Biochemist: The target is a MarR family transcriptional regulator from Eubacteriales: MTTDAVYFTINLKRGLPMDRNLEVLNHLIVDTFNEILKVEEQSLRLVAGSAITVNEVHTLDAIGQGELLTISELASEMMVTVSTMTIAVNRLEKKGLVERERAGHDKRVVRVRLTDRGRSLAYVHRRFHRRMVKAVAERLTAEEIKILTQSMENLKAFFHAENKSNAKNIVQDE

The starting nanobody, numbered sequentially along its chain, is: EVQLVESGGGVVQPGGSLRLSCVASRISIKLNLWAWYRQTPGNQRDWLATILFHSATFYADSVKGRFTVSRDNAKNTVYLQMNSLRPEDTALYYCRDILDDYWGQGTLVTVSS

Modelled complex:
């Protein structure tokens, strides 16, 4: 179901024939993404049990990297609706991981920041990612790392552009 | 090099209490991120408790309310206070430096009726 939706979302066969190499790449992208999420989930369980999900820690990371973003700014950064981000922030606040801060001059402006507890989890998550990347890099030559980095930059640019286009179409249809 | 030494294990009756200690040597800024685990023969290590920055703590459901993790930075020591012990708490207990993945050798806790 979720895995099937991911396969359909990434499937590049719509309207175009695919050769064997592109079919392998398509499956590797989907499989690699799913494996990364599973490893992240296992890593978090070994530090915090069921206290936080992978999606929640990604939201904590986004909040911590920003300079006191509003919920609207966070929603834009994470390319989700404001309603979705509001629900996520409410859950994190109930868990004591984030808190809201009202602007002094305009009380309608509400910004989000990490608590000490939230910063600790975001930090552990970042350290996990650093170790994972180091372990992967140790299996590769310097040239392979260079090629992988360029390939990942290209993929990032493509998906970022796709996400911006989808968000813009939603806003314009209203 | 970081060395972690657990102590405080022993034999105790059900319902009893023990306090485990984990003394770290060669201290770094990373001493703030610690966890306790336990292992029974033939099984993988189970996570129990974590203490992070500013005394942020997390507990496994199986020990929540009975176990408390704490630290004393002056003694460079992490503690696991275990109360209301049960026979199923019998295991080898380990502490871990989460950031650099260092482990101690373990201390044995036996809860016998």
């Amino acid at each position: 179901m979720t895995t099937d939706a991911v396969y359909f979302t990434i499937n590049l066969k719509r309207g175009l024939p695919m050769d064997r190499n592109l079919e392998v790449l398509n499956h590797l992208i989907v499989d690699t993404f799913n494996e990364i999420l599973k490893v992240e989930e296992q890593s978090l369980r070994l530090v915090a049990g069921s206290a936080i999900t992978v999606n929640e820690v990604h939201t904590l990371d986004a909040i911590g990297q920003g300079e006191l973003l509003t919920i609207s700014e966070l929603a834009s950064e994470m390319m989700v609706t404001v309603s979705t981000m509001t629900i996520a922030v409410n859950r994190l606040e109930k868990k004591g991981l984030v808190e809201r801060e009202r602007a002094g001059h305009d009380k309608r402006v509400v910004r989000v920041r990490l608590t000490d507890r939230g910063r600790s989890l975001a930090y552990v998550h970042r350290r996990f990612h650093r170790r994972m990347v180091k372990a992967v890099a140790e299996r590769l030559t310097a040239e392979e790392i260079k090629i992988l980095t360029q390939s990942m930059e290209n993929l990032k640019a493509f998906f970022h552009a796709e996400n911006k286009s989808n968000a813009k179409n939603i806003v314009q249809d209203e | 090099e970081v060395q972690l030494v657990e102590s405080g294990g022993g034999v105790v009756q059900p319902g009893g209490s023990l306090r485990l200690s984990c003394v770290a040597s060669r201290i770094s800024i990373k001493l703030n991120l610690w966890a306790w685990y336990r292992q029974t023969p033939g099984n993988q290590r189970d996570w129990l408790a974590t203490i992070l920055f500013h005394s942020a703590t997390f507990y496994a459901d199986s020990v929540k309310g009975r176990f408390t993790v704490s630290r004393d930075n002056a003694k460079n020591t992490v503690y696991l206070q275990m109360n209301s012990l049960r026979p199923e708490d019998t295991a080898l207990y380990y502490c871990r430096d989460i950031l650099d993945d260092y482990w101690g050798q373990g201390t044995l806790v036996t809860v016998s009726s």

Structural biologist: All structures and outcomes here are computed, so real binding may differ.

Biochemist: The first round puts glycine in place of the binder's Ser55, in CDR2. Is it true that this variant binds more poorly?

Structural biologist: Yes, it is predicted to bind far more poorly. Neither residue steadily touches the target. Binder Trp47 gains a hydrogen bond to the target's Val47 backbone, while Phe53 loses contact with target Ser120. Glycine may make the loop too flexible.

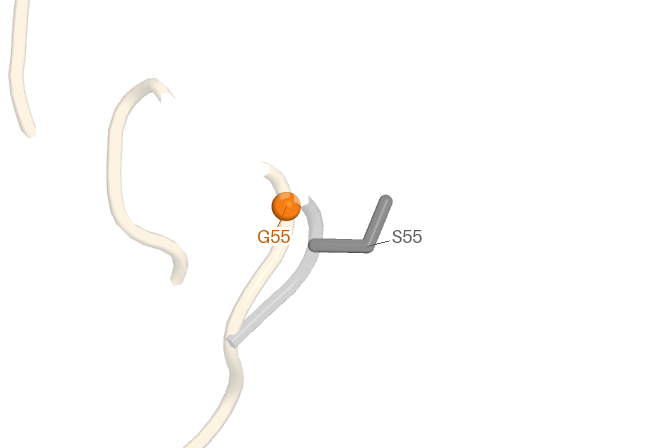
Glycine in place of Ser55, with no target residue near enough to draw; close-ups show old side chains gray, new ones orange and target residues blue. In every panel, a dashed line is a polar contact in that particular model; the description keeps to bonds found in a majority of the models.

Biochemist: What is the outcome of methionine in place of Thr50 and glutamine in place of Ala56, both in CDR2?

Structural biologist: A large predicted reduction, with no reliable placement on the target. In the parent sequence, Thr50 packs against target Val47 and hydrogen-bonds to its backbone, while Ala56 touches target Arg117. Methionine lacks that hydroxyl, but either mutation could be responsible.

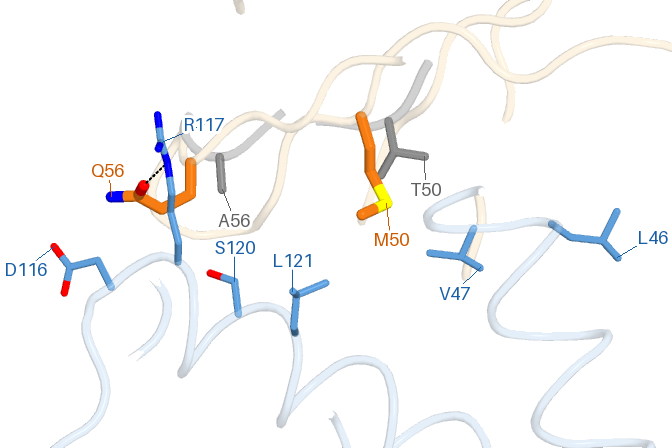
Methionine at 50 and glutamine at 56, with target Val47 and Arg117.

Biochemist: Will isoleucine in place of both Leu33 in CDR1 and Phe58 in CDR2 let the binder engage more strongly?

Structural biologist: Yes, more strongly in the model, and this becomes the parent sequence. Leu33 only grazes target Tyr123, whereas Ile33 rests against Ser120 and Val124. Phe58 covers target Ala48, Ala51, Arg117 and Leu121, while Ile58 keeps only Ala48. Better packing at 33 may outweigh those losses, though neither mutation is tested alone.

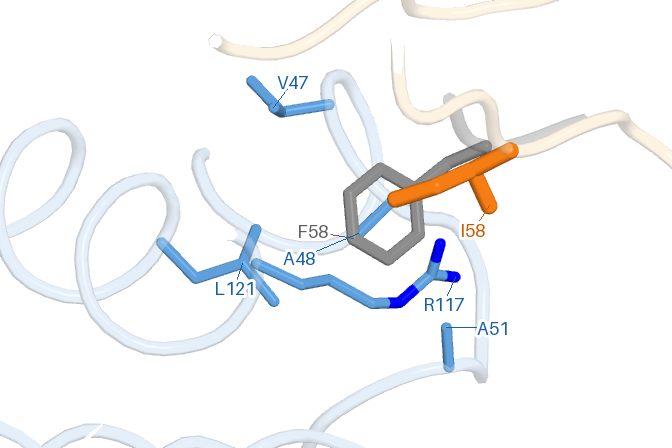
Isoleucine in place of Phe58, with target Ala48, Ala51, Arg117 and Leu121.

Biochemist: Does valine in place of Ile98, in CDR3, make a better binder?

Structural biologist: Yes, it is predicted to be better, and Val98 is carried forward. Both side chains meet target Val47 and Val124, a nonpolar patch suited to either. A backbone hydrogen bond to target Arg131 disappears, as does binder Leu52's contact with target Leu121, so the contacts don't explain the gain.

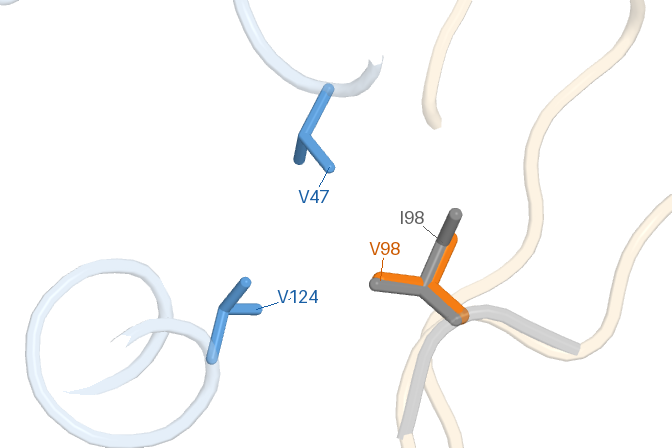
Valine in place of Ile98, with target Val47 and Val124.

Biochemist: Do glutamate in place of Asp100 and valine in place of Asp101, in CDR3, compromise recognition?

Structural biologist: Yes, predicted recognition suffers. Asp100's salt bridge to target Arg127 and Asp101's packing against target Arg131 give way to glancing contacts with Arg131. Binder Leu99 reaches target Phe128, but Ile33, Trp47 and Ile58 each lose a contact, suggesting a wider shift.

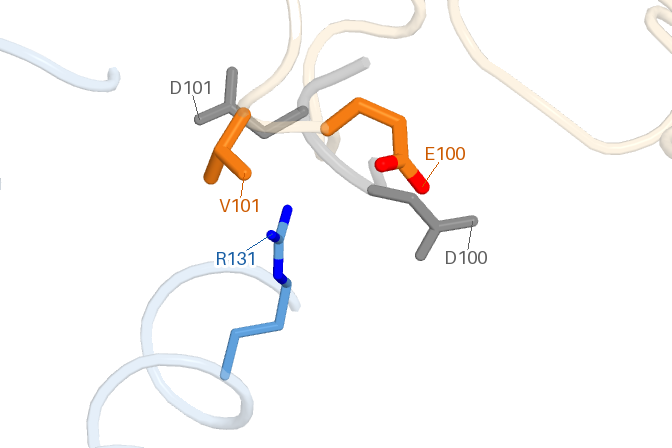
Glutamate at 100 and valine at 101 by target Arg131, with the old binder overlaid on the new pose.

Biochemist: Arginine in place of Leu52 in CDR2, with serine in place of Arg96 and alanine in place of Val98 in CDR3: gain, loss or wash?

Structural biologist: A large predicted loss, with no dependable binding arrangement. Leu52 lies against target Arg117 and Ser120, where another positive charge might be repelled. Alanine offers less surface than Val98 does to target Val47 and Val124. Removing Arg96's positive charge near target Arg131 does not rescue the combination.

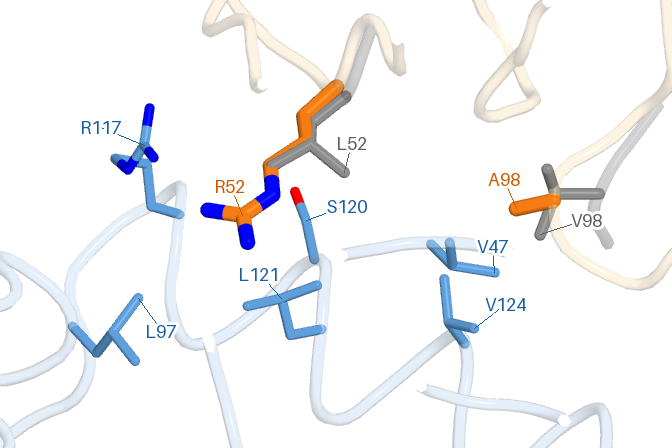
Arginine at 52 and alanine at 98, overlaid on the earlier pose, with target Val47, Arg117, Ser120 and Val124.

Biochemist: Am I right that aspartate in place of Thr50 and asparagine in place of Asp100 weaken binding?

Structural biologist: Yes, predicted binding is far weaker, and the model cannot place the binder with confidence. Aspartate would bring a charge to Thr50's spot against nonpolar target Val47, which is probably costly. Asparagine also lacks the charge that pairs Asp100 with target Arg127.

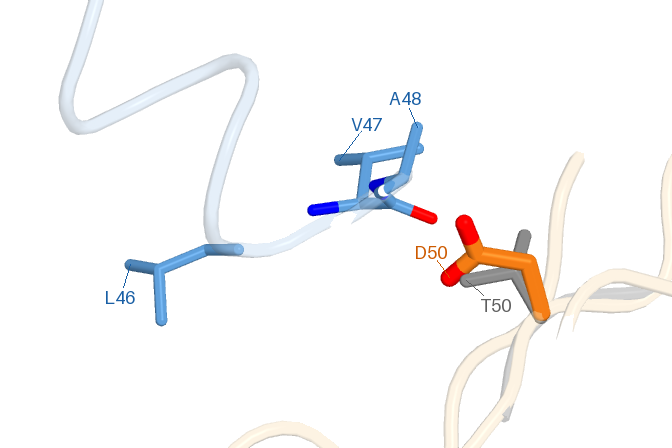
Aspartate in place of Thr50, overlaid on the earlier pose, with target Leu46, Val47 and Ala48.

Biochemist: What comes of aspartate in place of Ser28 in CDR1, plus lysine in place of His54 and aspartate in place of Ala56 in CDR2?

Structural biologist: A predicted improvement, and all three join the parent sequence. His54 and Ala56 simply rest against target Asp116 and Arg117, respectively. Lys54 and Asp56 keep that packing and each add a salt bridge, while position 28 has no steady contact before or after. Matching both charges plausibly outweighs the contacts that binder residues 33 and 53 lose with target Ser120, and 58 with Ala48.

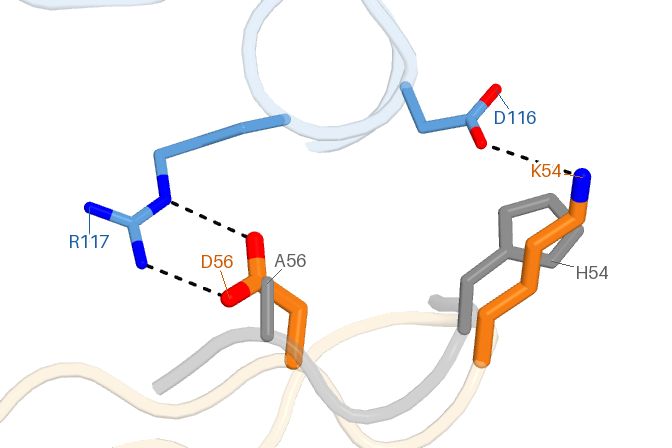
Lysine at 54 and aspartate at 56, with target Asp116 and Arg117.

Biochemist: Will serine in place of Asp100 strengthen engagement?

Structural biologist: No, predicted binding is about the same, and the parent sequence stays. The salt bridge to target Arg127 goes, and serine only brushes Arg127 and Arg131. Binder Leu99 gains a backbone hydrogen bond to Arg127, which may compensate. The bridge itself appears dispensable.

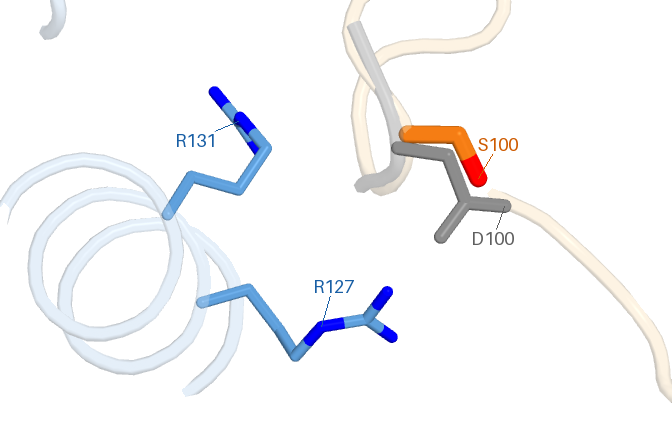
Serine in place of Asp100, with target Arg127 and Arg131.

Biochemist: Is the binder better with serine in place of Ile33 and alanine in place of Asp101?

Structural biologist: No, it is expected to be much poorer. Small, polar serine scarcely reaches target Val124, where isoleucine packs, and alanine gives up Asp101's contact with target Arg131. Binder Lys54 also loses its salt bridge, and Trp47 its contact with target Leu46. New packing by binder Leu99 and Trp103 apparently cannot compensate.

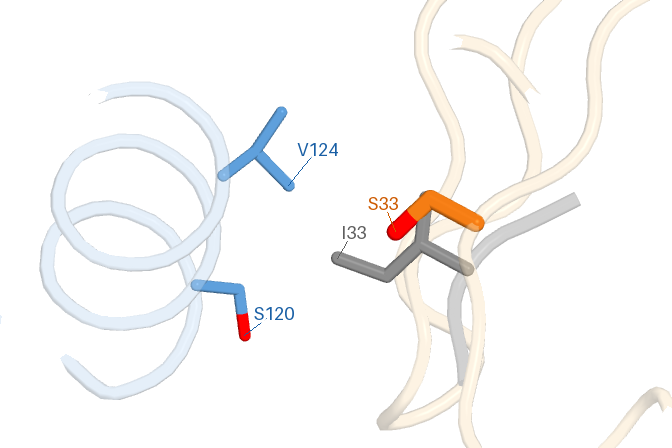
Serine in place of Ile33, with target Ser120 and Val124.

Biochemist: Does tyrosine in place of Leu99, in CDR3, compromise recognition?

Structural biologist: Yes, recognition is predicted to decline. Leucine packs against target Tyr123, Val124 and Arg127. Tyrosine adds hydrogen bonds to Tyr123 and, through the backbone, Arg127, but loses Val124. That nonpolar contact may be worth more than the added bonds.

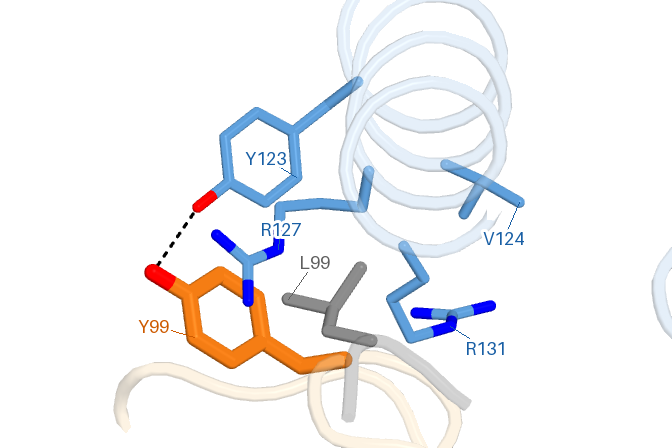
Tyrosine in place of Leu99, with target Tyr123, Val124, Arg127 and Arg131.

Biochemist: Threonine in place of Asp56 and glycine in place of Asp101: gain, loss or wash?

Structural biologist: A predicted loss. Threonine cannot form Asp56's salt bridge and hardly touches target Arg117, although binder Leu52 now packs there. Glycine keeps little of Asp101's contact with target Arg131. Both mutations remove an acid beside an arginine, so either could matter.

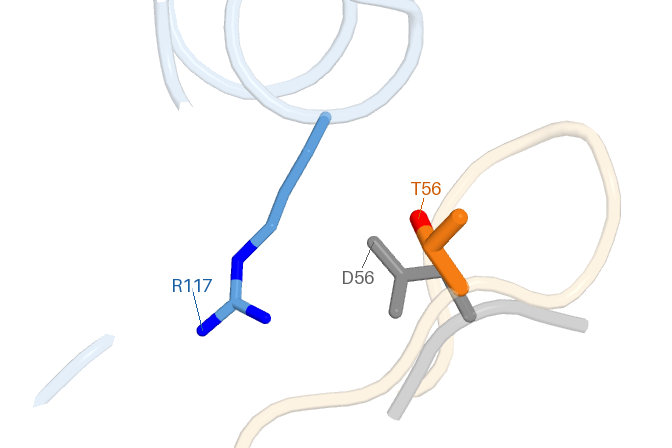
Threonine in place of Asp56, with target Arg117.

Biochemist: Is binding poorer with arginine in place of Leu52, glutamate in place of Asp56 and glycine in place of Asp100?

Structural biologist: Yes, far poorer in the prediction, with no trustworthy bound structure. The parent sequence has Leu52 on target Ser120, and the two aspartates paired with target Arg117 and Arg127. Glutamate keeps the charge and serine is tolerated at 100, so arginine at 52 is again a suspect, though never isolated.

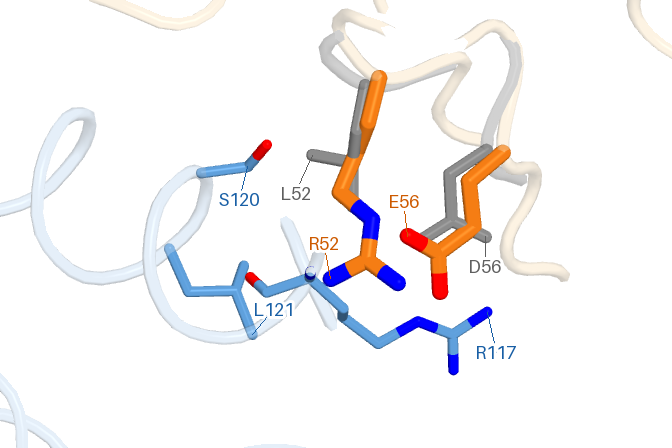
Arginine at 52 and glutamate at 56, overlaid on the earlier pose, with target Arg117, Ser120 and Leu121.

Biochemist: What is the outcome of tryptophan in place of Leu99 and glutamine in place of Asp101?

Structural biologist: A large computed reduction. Tryptophan keeps target Val124 and Arg127 and packs against Phe128 and Arg131, but loses Tyr123 and the backbone hydrogen bond to Arg131. Glutamine makes no steady contact. Binder Asp56 also loses its salt bridge, and Trp47 leaves target Leu46, so the bulky ring may be displacing the binder.

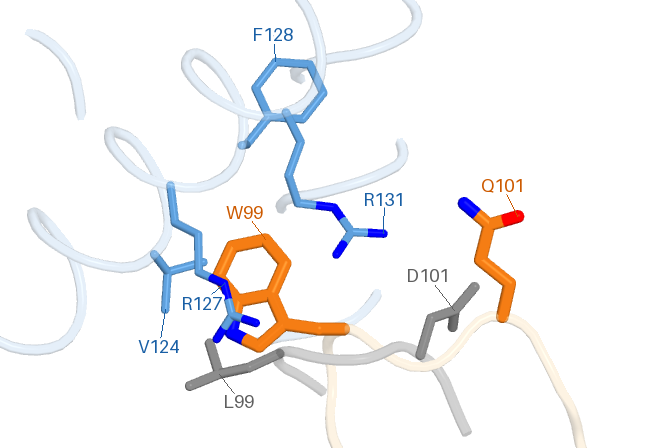
Tryptophan at 99 and glutamine at 101 by target Val124, Arg127, Phe128 and Arg131, with the old binder overlaid on the new pose.

Biochemist: Will isoleucine in place of Val98, restoring the original residue, strengthen engagement?

Structural biologist: No, modelled binding is comparable, so Val98 stays. Here both pack against target Val124 and make a backbone hydrogen bond to Arg131. Isoleucine adds target Val47, and binder Ile58 regains target Ala48. Valine's earlier advantage may therefore depend on the surrounding sequence.

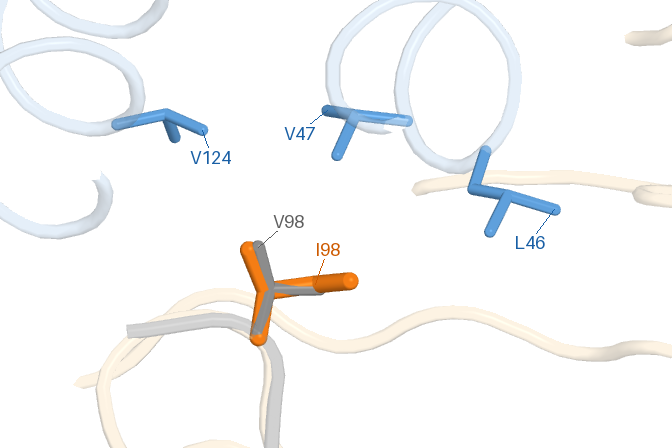
Isoleucine in place of Val98, with target Leu46, Val47 and Val124.

Biochemist: Do tyrosine in place of Arg96 and isoleucine in place of Asp100 make a better binder?

Structural biologist: No, a much poorer one is predicted. Tyrosine removes the like charge near target Arg131 but finds no steady partner, and isoleucine loses the bridge to target Arg127. Binder Trp47's packing on target Leu46 and Val98's bond to Arg131 also vanish. Arg96 may help shape CDR3 despite its charge.

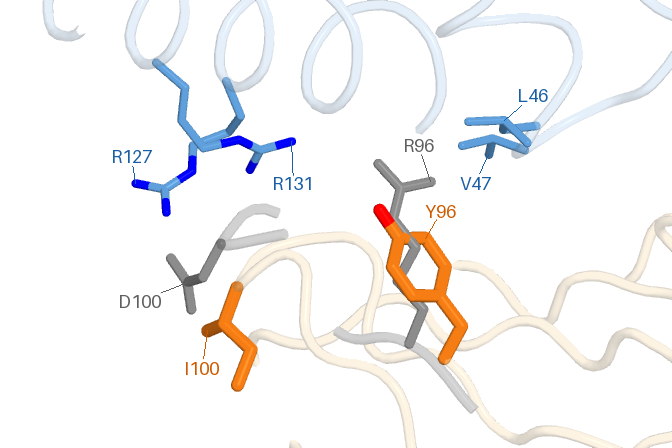
Tyrosine at 96 and isoleucine at 100, with target Leu46, Val47, Arg127 and Arg131.

Biochemist: Is recognition compromised by tyrosine in place of both Leu52 and Asp100, with phenylalanine in place of Ile58?

Structural biologist: Yes, severely in the prediction, which finds no convincing placement. Leu52's contact with target Ser120 and Asp100's bridge to target Arg127 are at stake, while Ile58 only skims the target. Phenylalanine fits at 58 in the starting design, so crowding by the tyrosines seems the likelier cause.

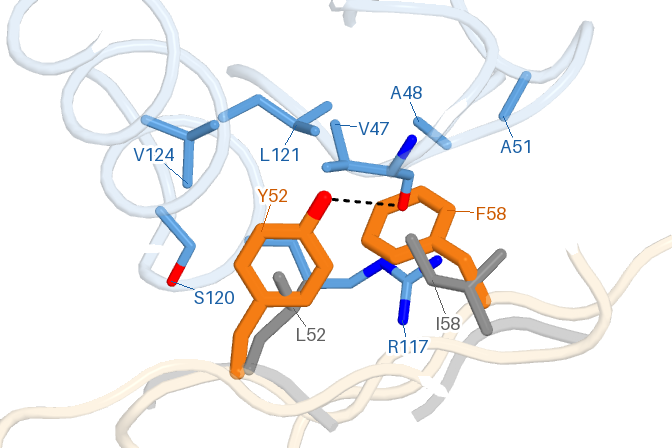
Tyrosine at 52 and phenylalanine at 58, overlaid on the earlier pose, with target Ala48, Arg117, Ser120 and Leu121.

Biochemist: Valine in place of Thr50 and phenylalanine in place of Arg96: gain, loss or wash?

Structural biologist: A large predicted loss. Valine mimics threonine's shape and still packs against target Val47, but cannot hydrogen-bond to its backbone. Phenylalanine leaves target Arg131 and only grazes Leu46, while binder Ile33, Trp47 and Val98 each lose a contact. Either mutation could be the cause.

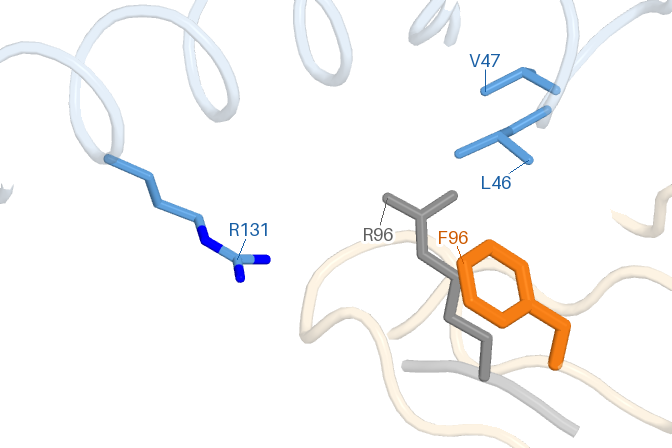
Phenylalanine in place of Arg96, with target Leu46, Val47 and Arg131.

Biochemist: Which design is best overall?

Structural biologist: The one from round eight, carrying Asp28, Ile33, Lys54, Asp56, Ile58 and Val98. It has a confidently modelled interface and is predicted to bind far better than the start: EVQLVESGGGVVQPGGSLRLSCVASRIDIKLNIWAWYRQTPGNQRDWLATILFKSDTIYADSVKGRFTVSRDNAKNTVYLQMNSLRPEDTALYYCRDVLDDYWGQGTLVTVSS

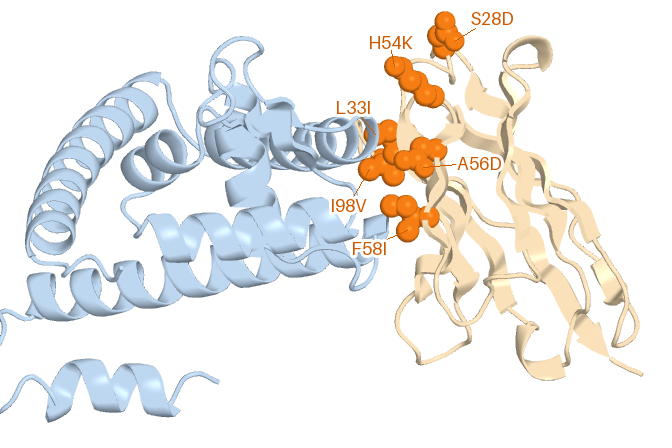
The final complex, with the target pale blue, the binder pale orange and side chains that differ from the start as orange spheres.

Biochemist: What does this target want from a binder?

Structural biologist: The predictions favor binder Tyr37, Trp47 and Thr50 hydrogen-bonding to the target's backbone at Leu46 and Val47. They favor aliphatic side chains at 33, 98 and 99 around target Val124, with Leu52 and Phe53 against target Ser120. They also favor opposite charges, with Lys54 facing target Asp116 and Asp56 facing target Arg117. Position 100 accepts aspartate or serine.

They disfavor glycine at 55 and large aromatic rings at 99. Replacing Thr50, Leu52, Arg96 or Asp101 also looks risky, although that evidence comes entirely from combined mutations.